Substitutions in a minibinder against a Paenibacillus DUF4183 domain-containing protein

Target sequence: MPPSLIKLFVAASSVITGTVTTTTTTAVNDSVRRFDAVVTAPMIDAGAGTTTIADTSFRDDSGTAVAAGALPVPPAGGYYNLYANGMLQEGELSTLSATNLVITTAALLPGTPVIVEIHDYTGTTSASASTPNLTVTTTVNT

Starting binder, 64 residues: NSSSRSSEYGLDMTREDRRILRVMDRYGMDENREKLYRWLASGDERKLRRIRRNMRRIMRALEQ

Predicted starting complex, target first:
Amino acid sequence: MPPSLIKLFVAASSVITGTVTTTTTTAVNDSVRRFDAVVTAPMIDAGAGTTTIADTSFRDDSGTAVAAGALPVPPAGGYYNLYANGMLQEGELSTLSATNLVITTAALLPGTPVIVEIHDYTGTTSASASTPNLTVTTTVNT
Amino acid sequence: NSSSRSSEYGLDMTREDRRILRVMDRYGMDENREKLYRWLASGDERKLRRIRRNMRRIMRALEQ
Repeated sequence: MPPSLIKLFVAASSVITGTVTTTTTTAVNDSVRRFDAVVTAPMIDAGAGTTTIADTSFRDDSGTAVAAGALPVPPAGGYYNLYANGMLQEGELSTLSATNLVITTAALLPGTPVIVEIHDYTGTTSASASTPNLTVTTTVNT
Repeated sequence: NSSSRSSEYGLDMTREDRRILRVMDRYGMDENREKLYRWLASGDERKLRRIRRNMRRIMRALEQ
């Protein structure tokens, strides 16, 4: 500030008007893995009313047996479908873990094909872009 | 035969139990057959009711 000038106090206020438009783009990724097994007599427990299929009794899409402890469980946000004899089963009729599938019925005959279909959405992405259309009006008080 | 055919192994088996055993044999359900014999011998009525109920469900599925 030059010392030869009279210093004036300036008050200013600003008002912002307008809009901000946000566009969100979501790219859904549904990664599907399938595992199949055939029910055998040892899997059926008529006393408990269950059919238990060990992880190693499943084969992946390549026909390769699942390694012990490697049966995938759907990650958070995912789910699995269970098909017995080609018919989709309700999700509450089974419990899937990394080591087995337990179906709450003994009424599946030996020889019945079973498919577990794993849906994994963790590859889904979302991006947002905002476009402002704003006007600033400044009032200067002298 | 009105005599004790139900006692082939000294067990008191019903006609339904014999039908259950034939189904278990046909489908190779050896562990379940072993359970049925064990519970018949021990008189475990709770376990017998449960295994009979579940086997009736299997037998109904076979009739379809």

The site comprised target residues A41 to G49, running from a helix into a loop rich in alanine and glycine, and a second loop from A106 to P110. The binder faced it mainly with its second and third helices. All structures and outcomes here were computed, and none was measured in an assay. Each trial was built on the template, meaning the best design up to that point.

Trial 1 changed M to V at position 29 and N to D at position 54. With these installed, the binder was predicted to be far inferior. Binder M29 had rested against target I44, and binder N54 had hydrogen-bonded to the backbone of target A46. The variant had no reliable pose. Aspartate lacks asparagine's hydrogen-bond donor, one possible cause.

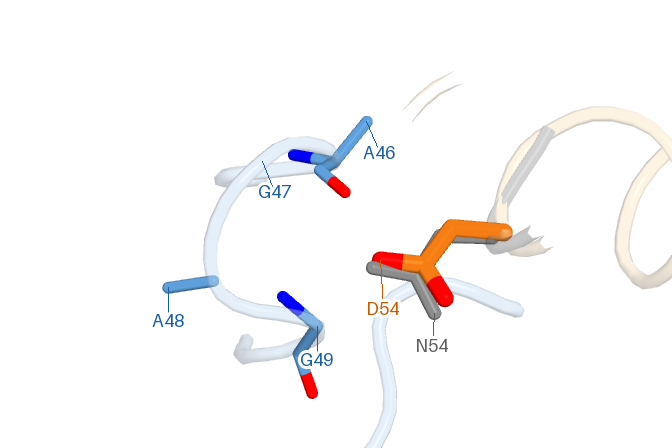
N to D at position 54, laid onto the template's pose near target A46 to G49, with the old side chain gray, the new one orange and the target blue. These views use one predicted model apiece and draw its polar contacts as dashes; some don't hold up in repeat predictions, and the text doesn't count them.

Trial 2 changed N to H at position 32 and R to H at position 57. Judged against the template, predicted binding was greatly diminished. Binder N32 had hydrogen-bonded to the backbone of target I44 and A46, while R57 only grazed target A107. The variant could not be placed confidently, perhaps because a ring was too bulky at position 32.

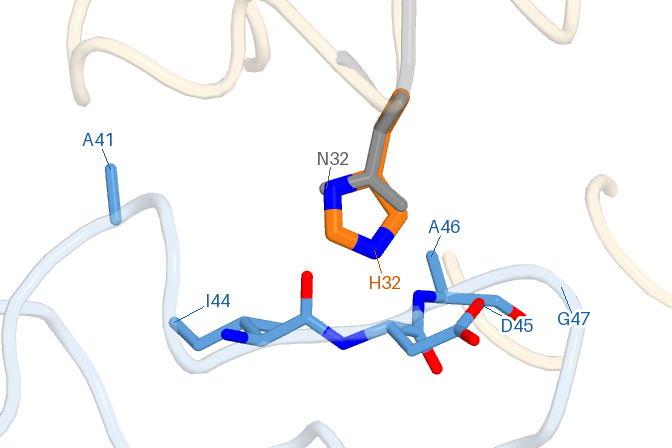
N to H at position 32, laid onto the template's pose near target I44 to G47.

Trial 3 changed N to Q at position 32 and R to I at position 50. The computed effect was strongly unfavorable, and no dependable pose emerged. Binder R50 had hydrogen-bonded to the backbone of target G47 and A48, which an isoleucine side chain cannot do. Glutamine kept the amide at position 32 but may have reached too far.

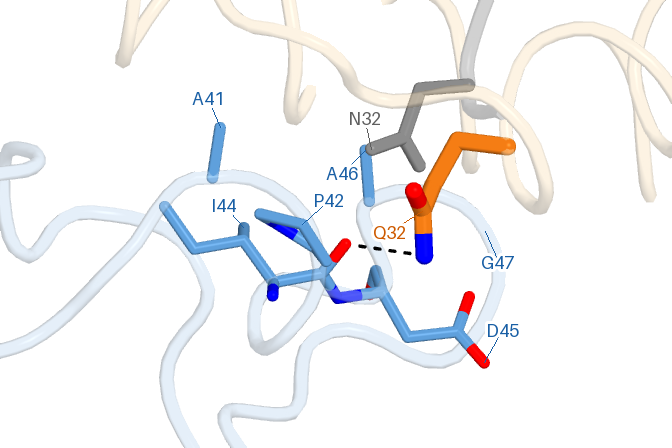
N to Q at position 32, with target I44 to G47.

Trial 4 changed E to R at position 31 and N to G at position 32. The pair made a plainly inferior binder in the prediction. Binder E31 had only brushed target P42, whereas glycine removed the side chain that bonded to target I44 and A46. That seemed the likelier cause, though the pose was uncertain.

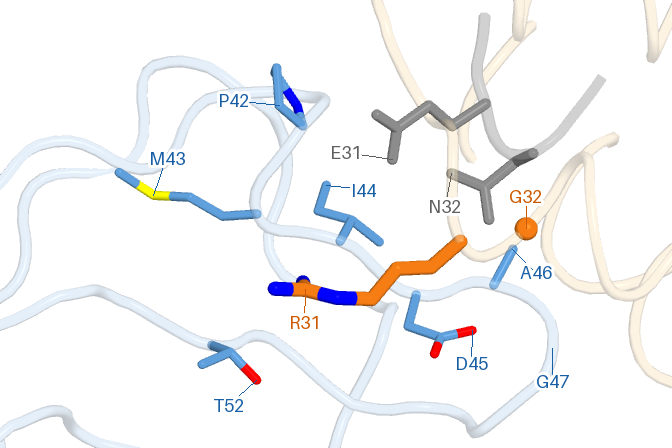
E to R at position 31 and N to G at position 32, with target P42 to G47.

Trial 5 changed N to K at position 54 and I to V at position 58. Modelled binding fell far below the template's, with no trustworthy pose. On the binder's third helix, a long, charged side chain replaced the amide bonded to target A46, and the residue lying against target A106 was shortened. Either could have mattered.

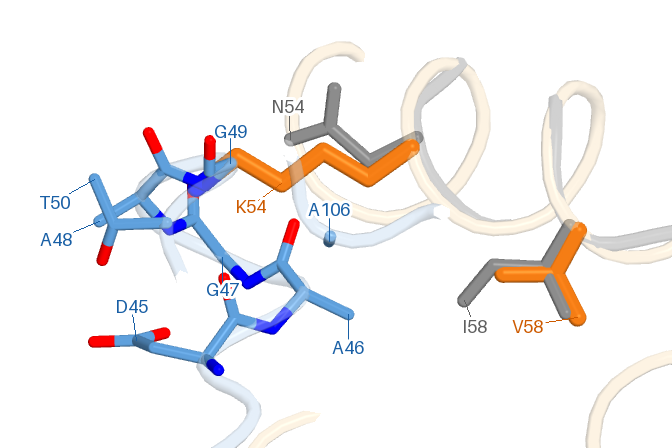
N to K at position 54 and I to V at position 58, laid onto the template's pose near target A46 and A106.

Trial 6 changed N to S at position 32 and R to K at position 46. The predicted effect was strongly favorable, and the variant became the template. Binder S32 kept the backbone hydrogen bonds to target I44 and A46, while neither side chain at binder position 46 made lasting contact. Binder Y27 moved from target P110 to A41, M29 also met A41, and K35 settled against target D45, although R50 lost some contact. The smaller serine probably let the loop seat better, but it was not tested alone.

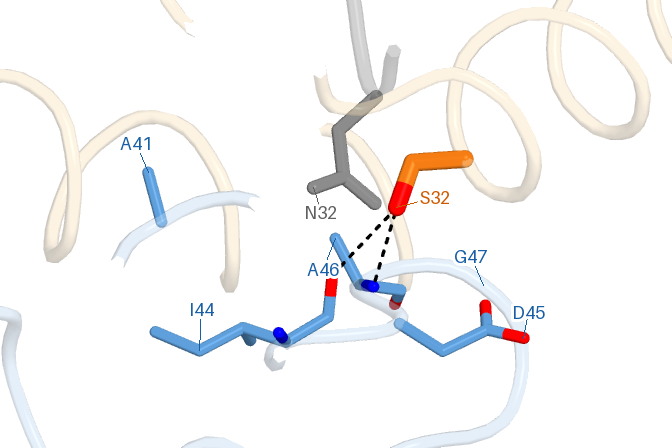
N to S at position 32, with target I44 to G47.

Trial 7 changed Y to M at position 27 and L to V at position 62. The resulting binder was expected to be far inferior. Binder M27 still met target A41, but V62 hardly reached target P110, where leucine had packed. The shorter side chain may have left this nonpolar patch poorly covered.

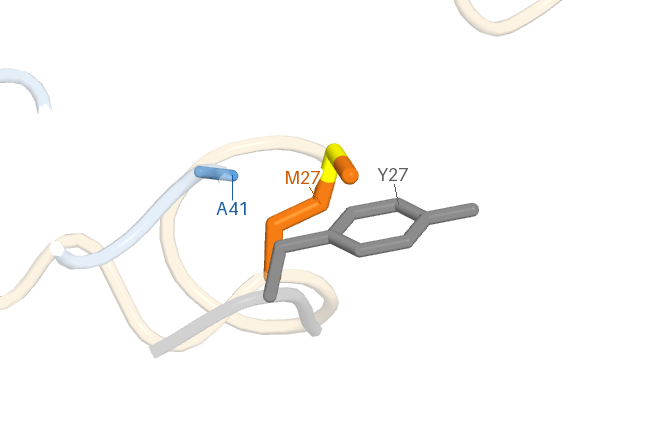
Y to M at position 27, with target A41.

Trial 8 changed E to D at position 31 and W to Y at position 39. Predicted binding plainly improved, and both substitutions were carried forward. Binder D31 now packed against target D45, despite their like charges, and K35 gained contact with target A48. Binder Y39 covered target G47 as tryptophan had. Glycine leaves the backbone open to a flat ring, but the contacts did not show which substitution helped.

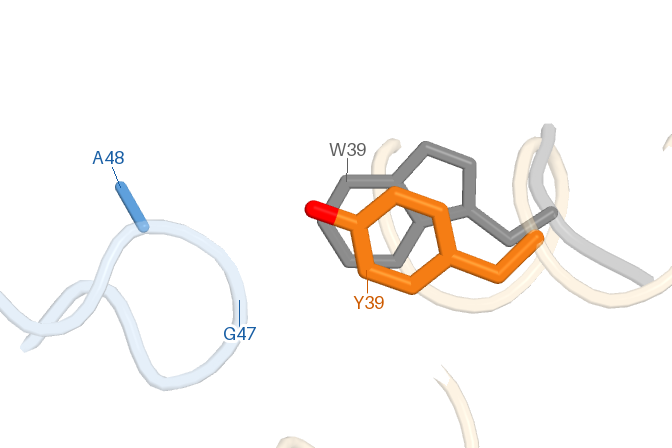
W to Y at position 39, with target G47 and A48.

Trial 9 changed I to V at position 51 and A to L at position 61. The modelled effect was strongly unfavorable. Binder V51 kept target G47 but lost A46, while L61 met target L109 as alanine had. Binder I58 also left target P110, and K35 left A48. Less bulk at one point and more at another may have unseated the third helix.

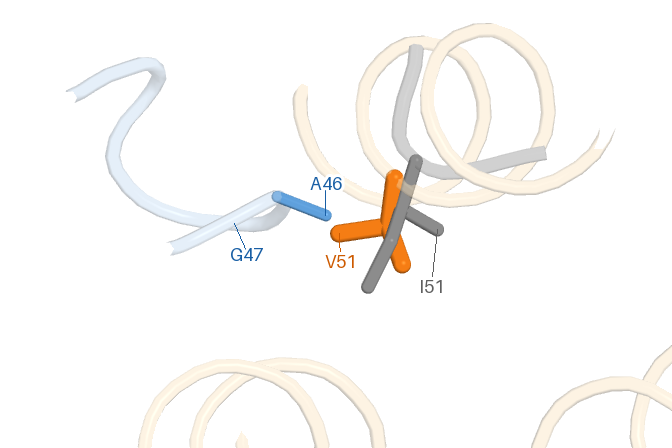
I to V at position 51, with target A46 and G47.

Trial 10 changed Y to E at position 27 and Y to R at position 39. With these in place, the binder was predicted to be much poorer. Binder E27 still touched target A41, but brought a charge to a nonpolar residue. Binder R39 gave up the contact with target G47, suggesting that a flexible chain could not stand in for the ring.

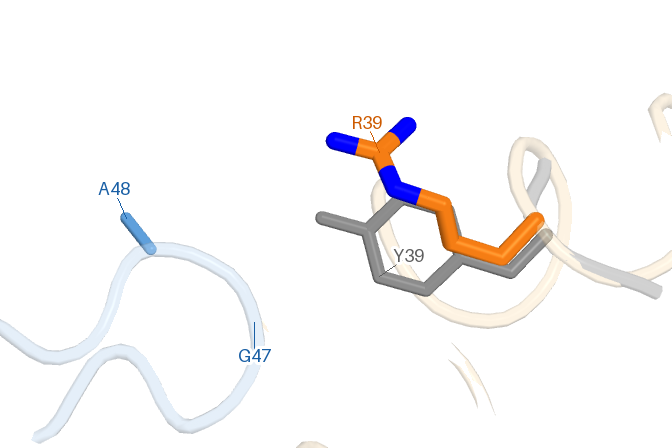
Y to R at position 39, with target G47 and A48.

Trial 11 changed D to H at position 31 and R to S at position 50. Computed binding was about unchanged, and the template was kept. Binder H31 stayed against target D45 without the like charge, while S50 lost arginine's hydrogen bond to target G47. Binder K35 also packed less against the loop. Gains and losses may have cancelled, or neither position mattered much.

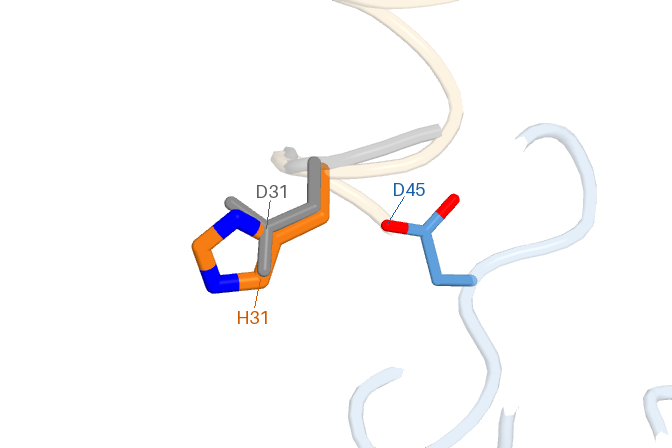
D to H at position 31, with target D45.

Trial 12 changed Y to I at position 27 and L to S at position 62. The prediction was strongly unfavorable. Binder I27 met target P110 instead of A41, and S62 met target L109 instead of P110. Binder M29 moved from target A41 to I44, and K35 left G47. The binder appeared to have shifted, possibly for want of the larger side chains.

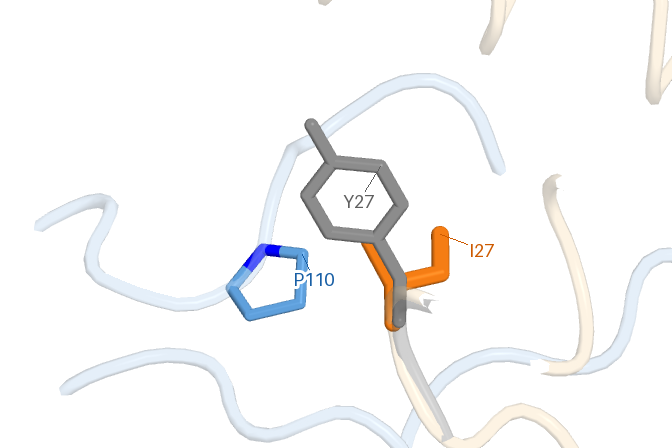
Y to I at position 27 near target P110, with the old binder laid onto the new pose.

Trial 13 changed R to Y at position 50 and I to L at position 51. Together they gave a plainly superior binder in the model, and it became the template. Binder Y50 lay against target G49, replacing arginine's hydrogen bond to G47. Binder L51 kept isoleucine's contacts with target A46 and G47, while K35 lost A48. A second ring against glycine may have helped, as may the shape of leucine.

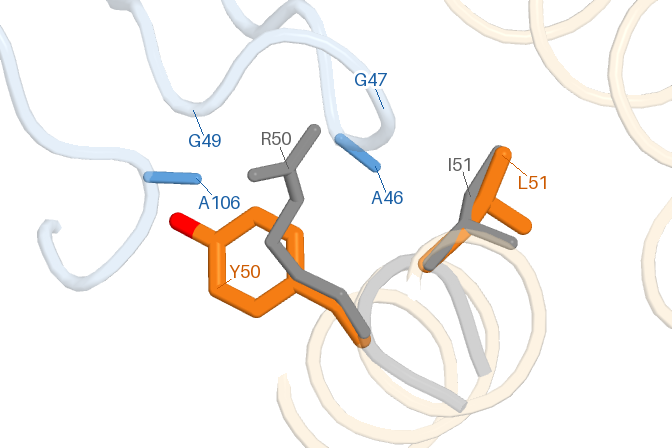
R to Y at position 50 and I to L at position 51, with target A46, G47 and G49.

Trial 14 changed M to W at position 29 and L to I at position 62. Relative to the template, expected binding dropped sharply, and the pose became unreliable. Both original binder residues had rested against target A41, with L62 also covering P110. A large ring or a branch near the backbone may have fitted poorly there.

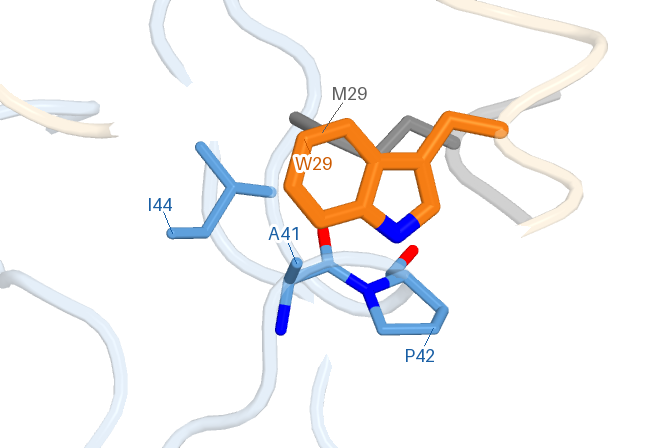
M to W at position 29, laid onto the template's pose near target A41, P42 and I44.

Trial 15 changed K to H at position 35 and Y to F at position 39. There was essentially no predicted effect, so the template stood. Binder H35 hydrogen-bonded to target D45 in place of lysine's salt bridge. Binder F39 still covered target G47 but lacked the backbone hydrogen bond that Y39 made in this template. The ring therefore seemed more important than its hydroxyl.

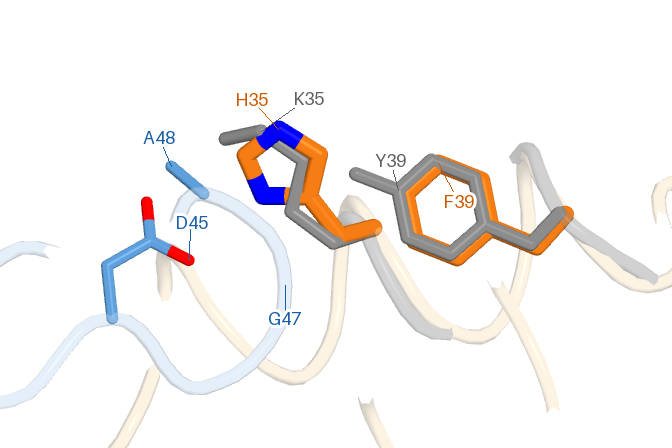
K to H at position 35 and Y to F at position 39, with target D45, G47 and A48.

Trial 16 changed Y to P at position 27 and Y to E at position 39. This binder was computed to be far inferior and had no credible pose. Binder Y27 had only skimmed target A41 and P42, but proline could have distorted the first helix. Glutamate removed the ring over target G47.

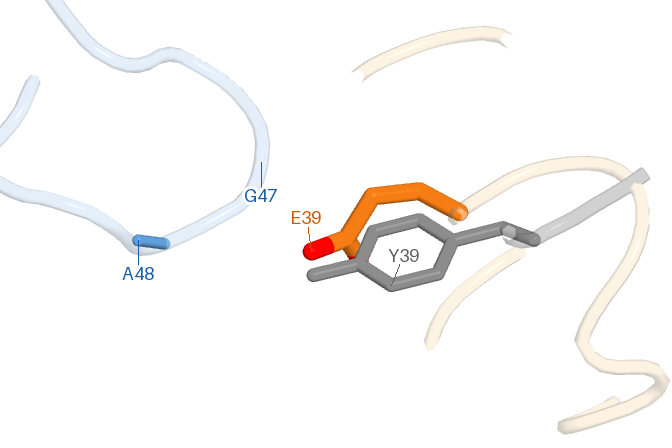
Y to E at position 39, laid onto the template's pose near target G47 and A48.

Trial 17 changed L to M at position 51 and I to V at position 58. Against the template, predicted binding was much diminished. Binder M51 kept target A46 but lost G47, while V58 retained target I44 and P110. Binder M29 gained I44, but D31 no longer packed against target D45, and Y39 lost its hydrogen bond. The fit around the loop had probably loosened.

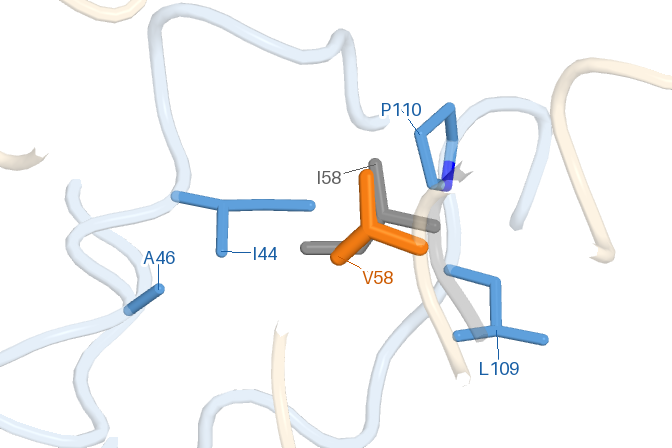
I to V at position 58, with target I44, A46, L109 and P110.

Trial 18 changed Y to W at position 39 and L to F at position 51. The expected effect was strongly unfavorable. Binder W39 lost the hydrogen bond to target G47 but still covered it, F51 kept target A46 and G47, and K35 regained A48. These contacts did not explain so large a drop. Tryptophan had been accommodated earlier, so crowding by phenylalanine was a possibility.

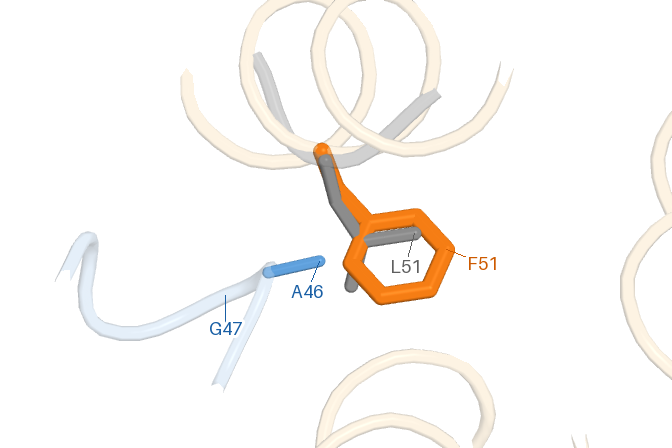
L to F at position 51, with target A46 and G47.

The best design came from trial 13 and was predicted to bind far better than the start, with a confidently modelled interface. It carried D31, S32, Y39, K46, Y50 and L51.

Final binder: NSSSRSSEYGLDMTREDRRILRVMDRYGMDDSREKLYRYLASGDEKKLRYLRRNMRRIMRALEQ

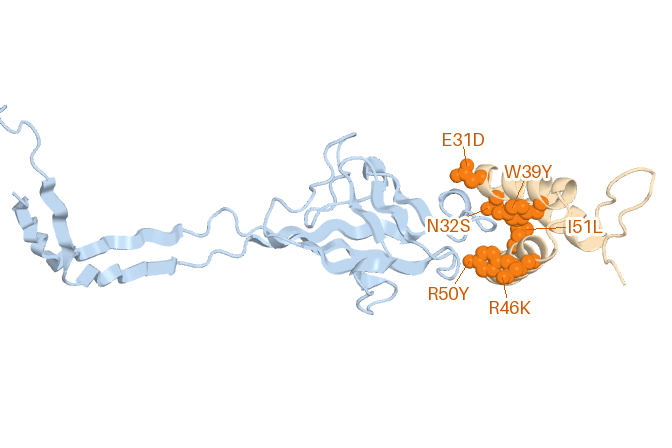
The final complex, with the target pale blue, the binder pale orange and side chains that differ from the start as orange spheres.

Because substitutions came in pairs, preferences at single positions remained inferences. The predictions favored a close fit around the target loop from I44 to G49. This meant small polar binder residues bonding to its backbone, serine at position 32 and asparagine at 54, with an aromatic ring at 39 over target G47. Leucine or isoleucine at binder position 51 and methionine at 55 covered target A46, and lysine or histidine at 35 suited target D45. Binder positions 31 and 50 were more permissive, with aspartate and tyrosine in the best design.

Over target A41, I44, L109 and P110, the predictions favored keeping the binder's nonpolar M29, I58, A61 and L62, along with nearby Y27. They disfavored designs with glycine or a side chain larger than asparagine at binder position 32, a charge at 39 or 54, valine, methionine or phenylalanine at 51, or a shortened side chain at 58 or 62.